# A minibinder against a truncated hemoglobin, swap by swap

The target was a group 1 truncated hemoglobin from Luedemannella.

Target sequence: MTSTAEPTYYEQVGGGPAVQRLVEVFYDLVWSDPQLAGYFVDADRDRLKVHQARLIAGVLGGPKEYTGRELAEAHQGLHITSDDYDRVVEHLVAACAKLDVPGHIVAAVGDVLADVKPTIATGGAGRP

Starting binder: MSERRRRRRRLIRLIFIILAIAAAVIAARVLGISSEEELRRLIDRALERAEEMAREYEEEEEGQ

This is the structural model for those sequences.
């Protein structure tokens, strides 16, 4: 009786190498965008990528019960503009295309990101 | 100067959120997960963890 438990989603998608490819391609696109790259000249790109990869691994490796909390409440203090949101989403979609993610999966990503956008991009209520 | 730094922090948070949600959705679809409850759980976890990770990153930048 060993390892009969279902593997984590992280393990099932190929673990670190799969996550690393997505992170690398996406960050390359962001750093190549002249409208965004100037804000990151002082940022430690490698440290950002490490944090990002850890974030994704944690999300995919640790299933938890649904909390039921409102998304707007969790993101009160975010002052993300619609333009920045759309721009980053465009890079995400382009990264998926470069990695040959099937089109129906990319569309599903886009649908979810459109659904959560009002919570993230218009959450300026936390600004005093 | 301070404004450029604030925009950078917002962009980092945005990048963490967007990529974490995308990874969750891609993983769910690649693995054939049809449960909307499990997908929503992953998305909620992505949002929660992205907020925490962004705060940790920002604190490391400030030296706190």
């Amino acid at each position: 009786m060993t390892s009969t438990a279902e593997p984590t989603y992280y393990e099932q998608v190929g673990g670190g190498p799969a996550v690393q490819r997505l992170v690398e391609v996406f960050y390359d696109l962001v750093w190549s965008d002249p409208q965004l790259a100037g804000y990151f000249v002082d940022a430690d790109r490698d440290r950002l990528k490490v944090h990002q990869a850890r974030l994704i691994a944690g999300v995919l490796g640790g299933p938890k019960e649904y909390t039921g909390r409102e998304l707007a409440e969790a993101h009160q203090g975010l002052h993300i503009t619609s333009d920045d949101y759309d721009r980053v989403v465009e890079h995400l979609v382009a990264a998926c295309a470069k990695l040959d993610v099937p089109g129906h999966i990319v569309a599903a990503v886009g649908d979810v990101l459109a659904d959560v956008k009002p919570t993230i991009a218009t959450g300026g209520a936390g600004r005093p | 100067m301070s404004e450029r730094r604030r925009r950078r922090r917002r962009l980092i948070r945005l990048i963490f959120i967007i990529l974490a949600i995308a990874a969750a959705v891609i993983a769910a679809r690649v693995l054939g997960i049809s449960s909307e409850e499990e997908l929503r759980r992953l998305i909620d976890r992505a949002l929660e963890r992205a907020e925490e990770m962004a705060r940790e990153y920002e604190e490391e930048e400030e030296g706190q």

Every structure and effect on binding here was a prediction model's presumably reasonable guess, not a measurement.

## 1. V25E and I26K

Here's what V25E and I26K did to this binder: they sharply lowered its predicted affinity. Both sat in the first helix, where V25 had rested against target A108, V109 and V112, and I26 against target I105 and V109.

The mutant could not be placed reliably on the target at all. Burying charges in that greasy patch probably cost too much, though the pair could not tell us which swap mattered more. The starting design remained the incumbent, our best so far.

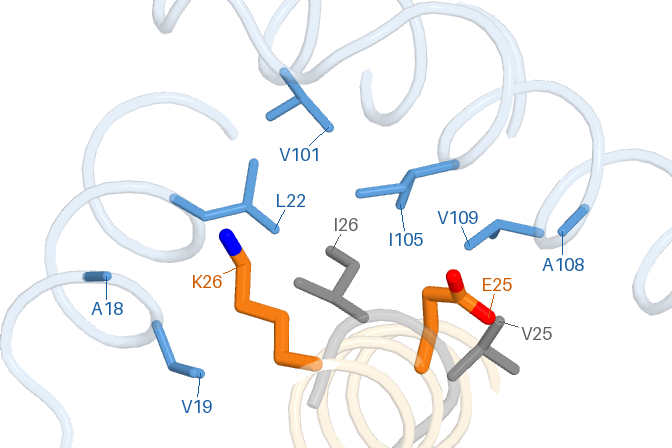
Binder swaps V25E and I26K, with old side chains in gray, new ones in orange, and target residues including I105, A108 and V109 in blue. The close-ups each come from a single predicted structure, whose polar contacts are dashed; the description keeps to bonds found in a majority of the models.

## 2. L47F

Next came L47F, in the second helix, and the direction of predicted binding was essentially flat. The leucine had touched target L71 and I120. Phenylalanine kept both and also reached target H75 and V116, so touching more of the target was not enough in itself. The incumbent stayed.

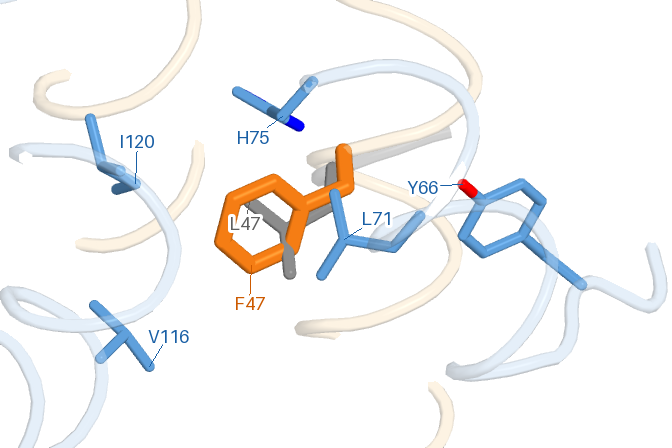
Binder swap L47F beside target L71, H75, V116 and I120.

## 3. R7A and R29I

A note on R7A with R29I: the pair weakened predicted affinity and was dropped. Early in the first helix, R7 had made a hydrogen bond to target Y39 and a salt bridge to target D84, whereas alanine merely leaned on Y39. At the helix's far end, I29 kept the arginine's contact with target I105 but lost A108.

Binder L11 and L19 also shed contacts, so the cost could have arisen in several places.

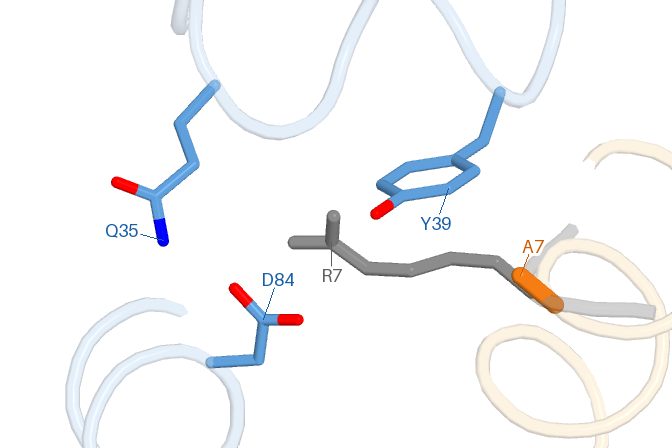
Binder swap R7A with target Q35, Y39 and D84.

## 4. L31I

The binder bearing L31I performed much like the incumbent in the predictions, and was not kept. At the end of the first helix, leucine had met target Y9, Q12 and V13. Isoleucine, equally large but branched nearer the backbone, gave up V13, a contact that apparently mattered little.

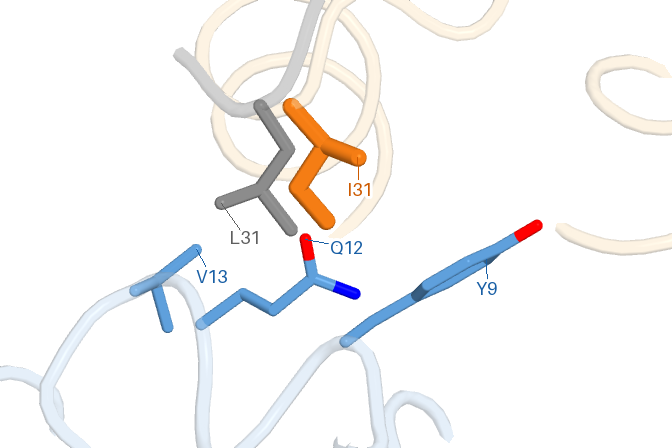
Binder swap L31I near target Y9, Q12 and V13.

## 5. F16S and A23Y

Against the target, the mutant with F16S and A23Y was predicted to perform worse than the incumbent. In the middle of the first helix, F16 had nestled among target L48, H51, Q52 and L55. Serine traded all that for a hydrogen bond to Q52.

Binder A23 had touched only target I56, and tyrosine added V19, L22 and L60, with a hydrogen bond to the V19 backbone. Perhaps those gains could not repay the missing ring, or perhaps tyrosine crowded its site. Neither swap went forward.

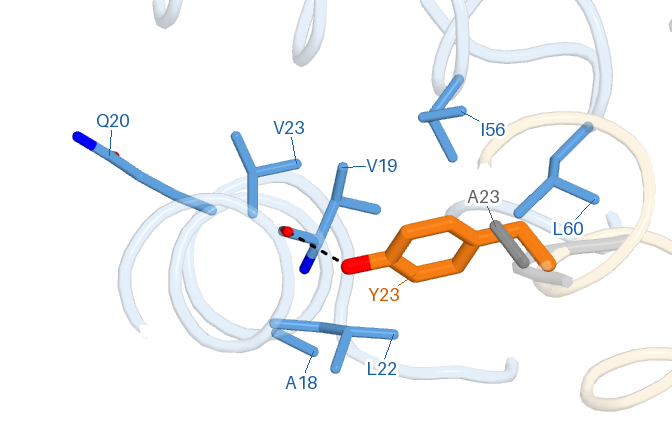
Binder swap A23Y among target V19, L22, I56 and L60.

## 6. L19G and R45Y

For L19G with R45Y, the summary was no real movement in predicted binding. In the first helix, L19 had reached target L22, V23, F26, Q52 and I56, while glycine only grazed F26, Q52 and I56. In the second, R45 had contacted target V59 and hydrogen-bonded to the G62 backbone. Tyrosine lay against target V59 and P63 and bonded to the K64 backbone.

You might have expected a penalty, since glycine leaves a hole and tends to loosen helices. Either position 19 was forgiving or the tyrosine compensated. The incumbent held.

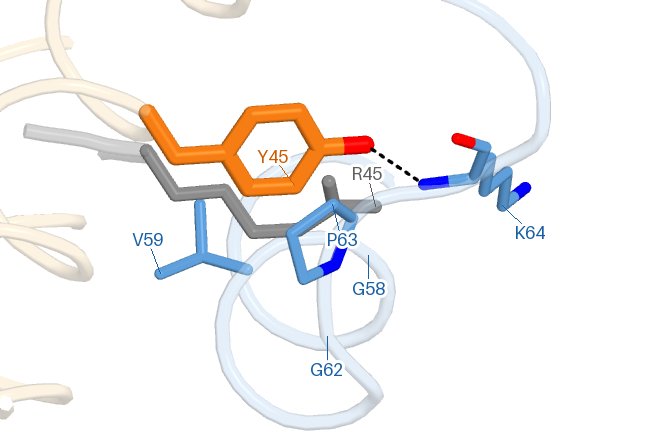
Binder swap R45Y alongside target V59, G62, P63 and K64.

## 7. L11M and L47R

Here's what L11M and L47R did: they raised predicted affinity, and both went into a new incumbent. In the first helix, the flexible methionine kept leucine's contacts with target Y39 and D84 and exchanged L36 for F40. The binder's new R47 kept target I120, left L71 for H75, and hydrogen-bonded to T119.

Arginine offers a greasy stem and a polar tip, which may have suited this mixed surface better than leucine or phenylalanine. Still, neither swap was tested alone, and the gain came even as binder R7 and R10 lost polar contacts.

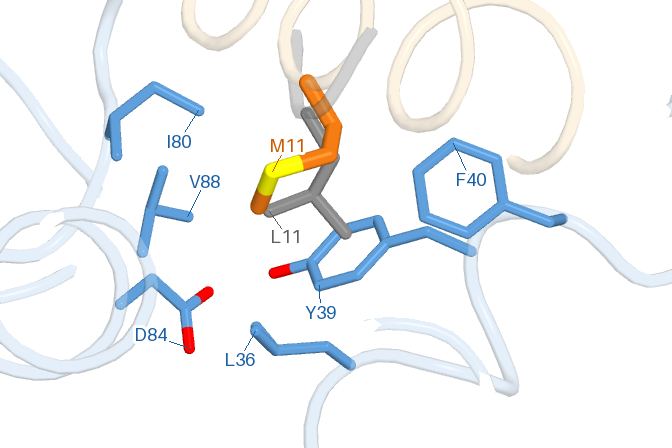
Binder swap L11M amid target L36, Y39, F40 and D84.

## 8. R49K and Y57F

The thing to note about R49K with Y57F was weaker modelled affinity, so these second-helix swaps were discarded. Lysine kept the arginine's contact with target V59 and added G58. Phenylalanine kept the tyrosine's contacts with target R47, L48 and H51 and added A43. Binder R47 did slip off target I120, but the local contacts offered no explanation.

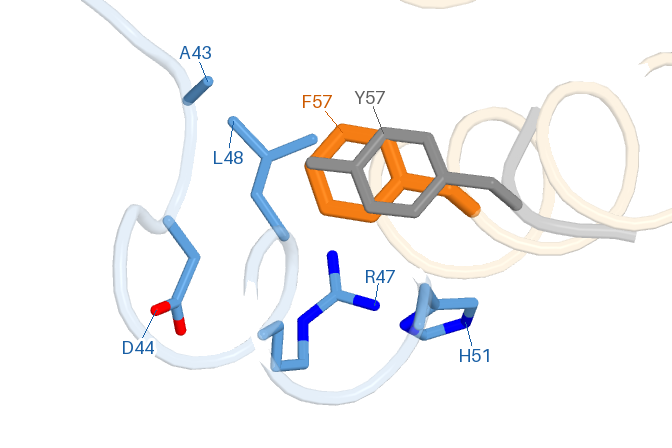
Binder swap Y57F with target A43, R47, L48 and H51.

## 9. I21V and Q64R

The binder bearing I21V and Q64R underperformed the incumbent in the predictions and was set aside. In the first helix, valine still touched target L113, as isoleucine had. At the binder's tail, Q64 had just brushed target R47, and arginine found no lasting partner.

Valine may have filled its space less well, or the added positive charge may have been unwelcome near target R47.

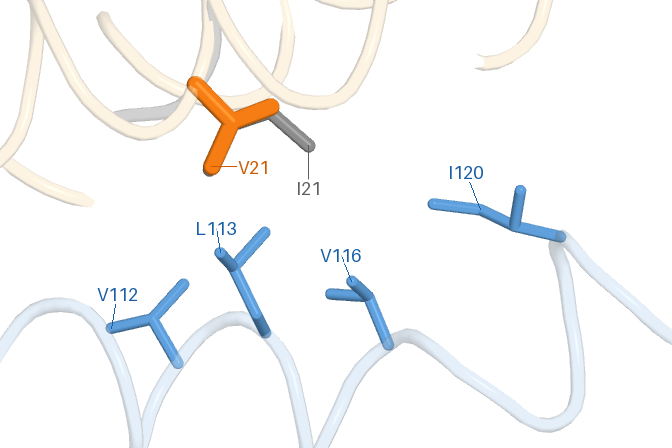
Binder swap I21V near target V112, L113, V116 and I120.

## 10. L19M and R41Q

Against the target, the mutant with L19M and R41Q was computed to be on par with the incumbent, which stayed. Methionine retained target F26 and Q52 and traded L92 for L22 and V23. Binder position 41, in the second helix, had no stable contact before or after. Together with the glycine result, this suggested that position 19 was fairly tolerant.

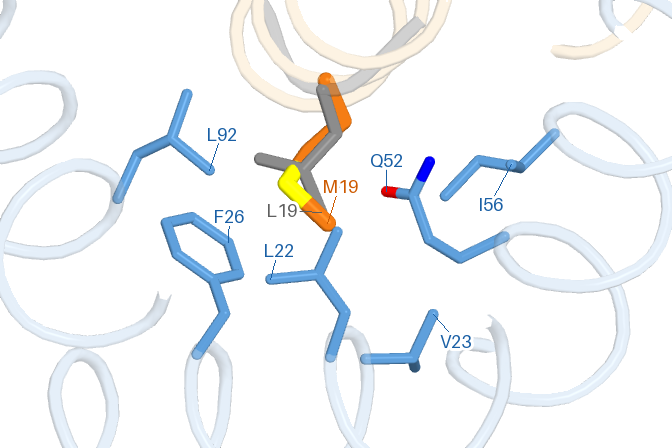
Binder swap L19M among target L22, V23, F26, Q52 and L92.

## 11. A20R and R29Q

What did A20R and R29Q do to this binder? They lowered its expected affinity, and neither was kept. In the first helix, A20 had sat against target L55, and arginine extended to V59 as well. Q29 preserved the contacts with target I105 and A108, while binder L31 and I33 came away from target Y9.

A bulky charge beside hydrophobic residues was a plausible culprit. However, this mutant and mutant 3 both removed R29 and both suffered, so that loss could also have counted.

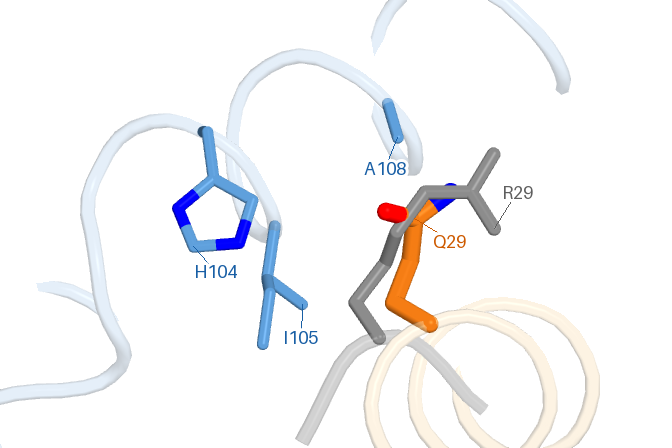
Binder swap R29Q beside target H104, I105 and A108.

## 12. Y57F

For Y57F by itself, predicted binding pointed downward, and the incumbent kept its tyrosine. Either ring lay against target R47, L48 and H51, although binder R8 and I43 lost contacts elsewhere.

Removing the hydroxyl was therefore enough to hurt, and could have accounted for mutant 8. It may have suited those polar surroundings, but no lost hydrogen bond appeared to confirm that.

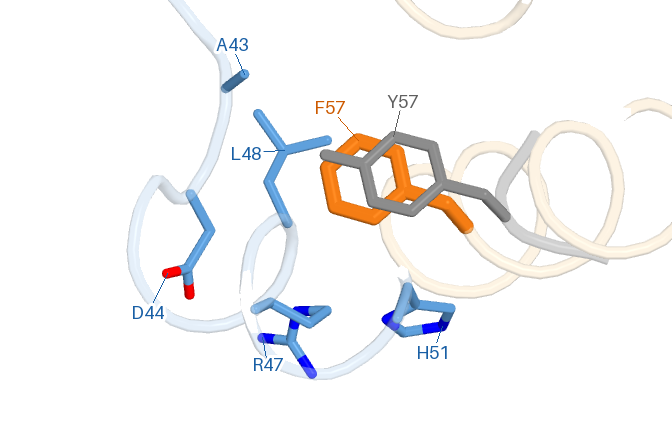
Binder swap Y57F near target D44, R47, L48 and H51.

## 13. R45W

A note on R45W: it improved predicted affinity and joined L11M and L47R in the incumbent. By this stage, the arginine had been touching target Y66 and hydrogen-bonding to the V59 backbone. Tryptophan gave up that bond and spread across target V59, G62, P63 and Y66.

Its broad ring probably covered this junction of helix and loop more snugly. The earlier tyrosine had brought no net gain, but it was smaller and came with L19G. Binder I33 and L42 lost touch with target Y9, a loss the design evidently tolerated.

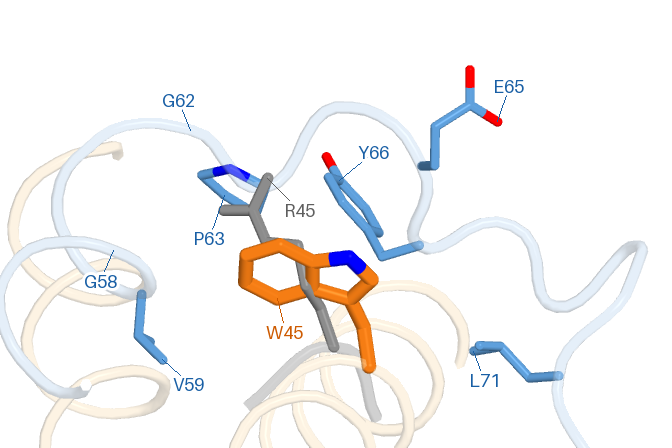
Binder swap R45W with target V59, G62, P63 and Y66.

## 14. E51Q

The binder bearing E51Q fell short of the incumbent in modelled binding and was dropped. In the second helix, glutamate had only skimmed target Q76, whereas glutamine hydrogen-bonded to the backbone of target A74.

Meanwhile, binder I18, A22 and I43 lost target V89, L92 and V112, respectively. Those hydrophobic losses, or the missing negative charge, may have outweighed the new bond.

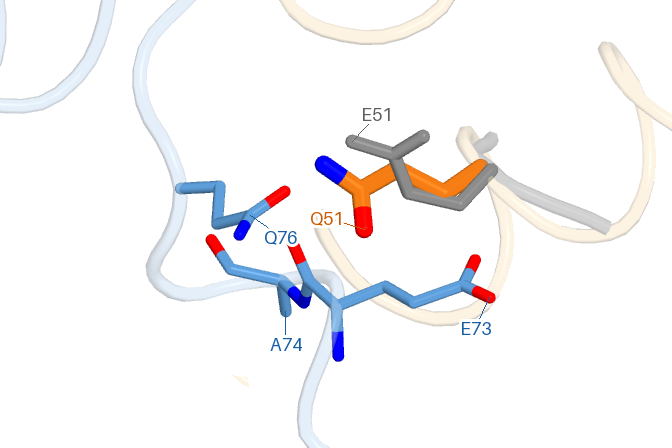
Binder swap E51Q beside target E73, A74 and Q76.

## 15. R10N and I18V

Against the target, the mutant with R10N and I18V was predicted to do worse than the incumbent. Both swaps shortened first-helix side chains. Asparagine kept target I80 but lost the arginine's hold on H79, including a hydrogen bond to its backbone. Valine kept target V88 and L113 but no longer reached Y85 or V89.

Binder R4 also lost its salt bridge to target D42. Either shortening could have been responsible, and neither was retained.

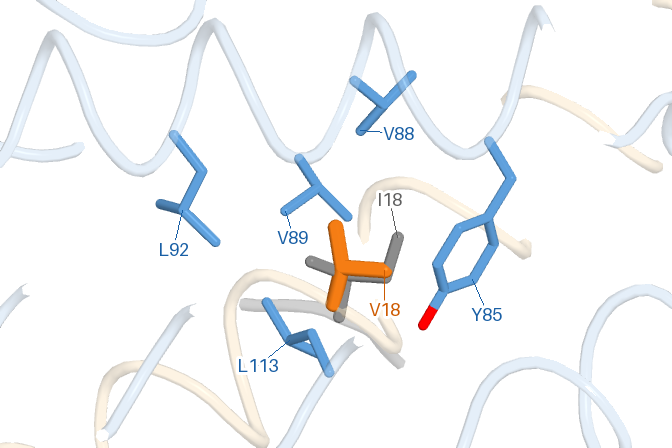
Binder swap I18V among target Y85, V88, V89 and L113.

## 16. R10E and M11L

In summary, R10E with M11L sent computed binding downward, leaving the incumbent in place. Glutamate still bonded to the backbone of target H79 and touched I80, but no longer lay against H79. The restored leucine kept target Y39 and F40, gained L36 and I80, and lost D84.

The salt bridge from binder R4 to target D42 vanished again. The result fitted a preference for arginine at 10, methionine at 11, or both.

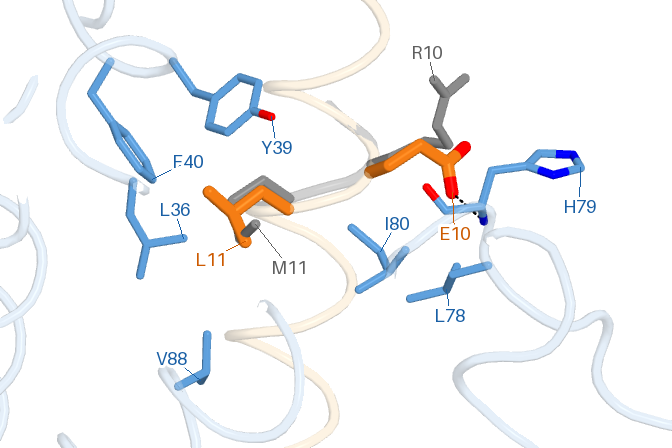
Binder swaps R10E and M11L with target L36, Y39, F40, H79 and I80.

## 17. R41Q and L42K

Here's what R41Q and L42K did: they reduced predicted affinity, and both were left behind. In the second helix, R41 had come to rest on target Y66, a contact glutamine lost. L42 had leaned on target P63, while lysine made only glancing contact with V59, G62 and P63.

Lysine probably suited that nonpolar spot poorly. But R41Q could not be cleared, because when it seemed harmless in mutant 10, the arginine had no steady contact to lose.

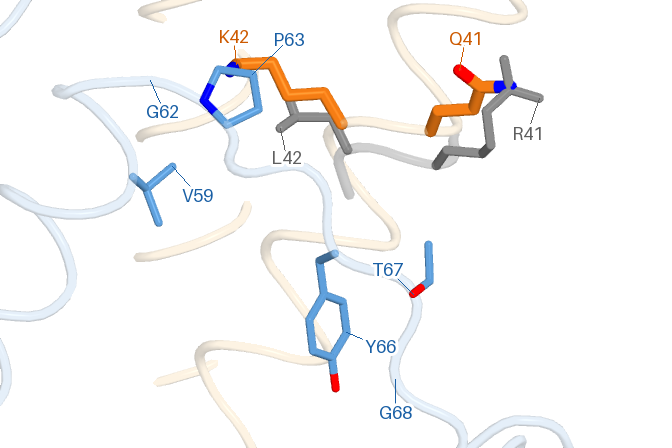
Binder swaps R41Q and L42K near target V59, G62, P63 and Y66.

## What this target wanted

The best design carried L11M, R45W and L47R, and was predicted to bind far better than the start, with a confidently modelled interface.

Final binder: MSERRRRRRRMIRLIFIILAIAAAVIAARVLGISSEEELRRLIDWARERAEEMAREYEEEEEGQ

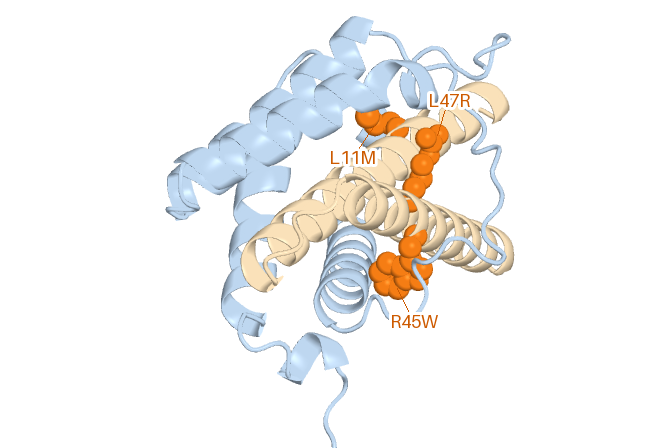
The whole final complex, with the target in pale blue, the binder in pale orange, and the side chains from L11M, R45W and L47R as orange spheres.

The predictions favored a long hydrophobic face on the binder's first helix. M11 and I15 met target F40, L14 and I18 met target Y85, F16 lay by target L48 and L55, and V25 and I26 covered the patch around target V109. Binder R4 and R10 added polar links to target D42 and H79.

On the second helix, they favored tryptophan at 45 against the target's stretch from V59 to Y66, and tyrosine over phenylalanine at 57, each shown by a lone swap. Arginine at binder 47, bonded to target T119, shared its credit with M11. Binder positions 19 and 31 seemed to allow some latitude.

Above all, the predictions argued against putting charges at binder 25 and 26 together. They also disfavored E51Q and, on the less certain evidence of paired swaps, shrinking F16, I18 or I21, charging positions 20 or 42, and replacing R7, R10 or R29.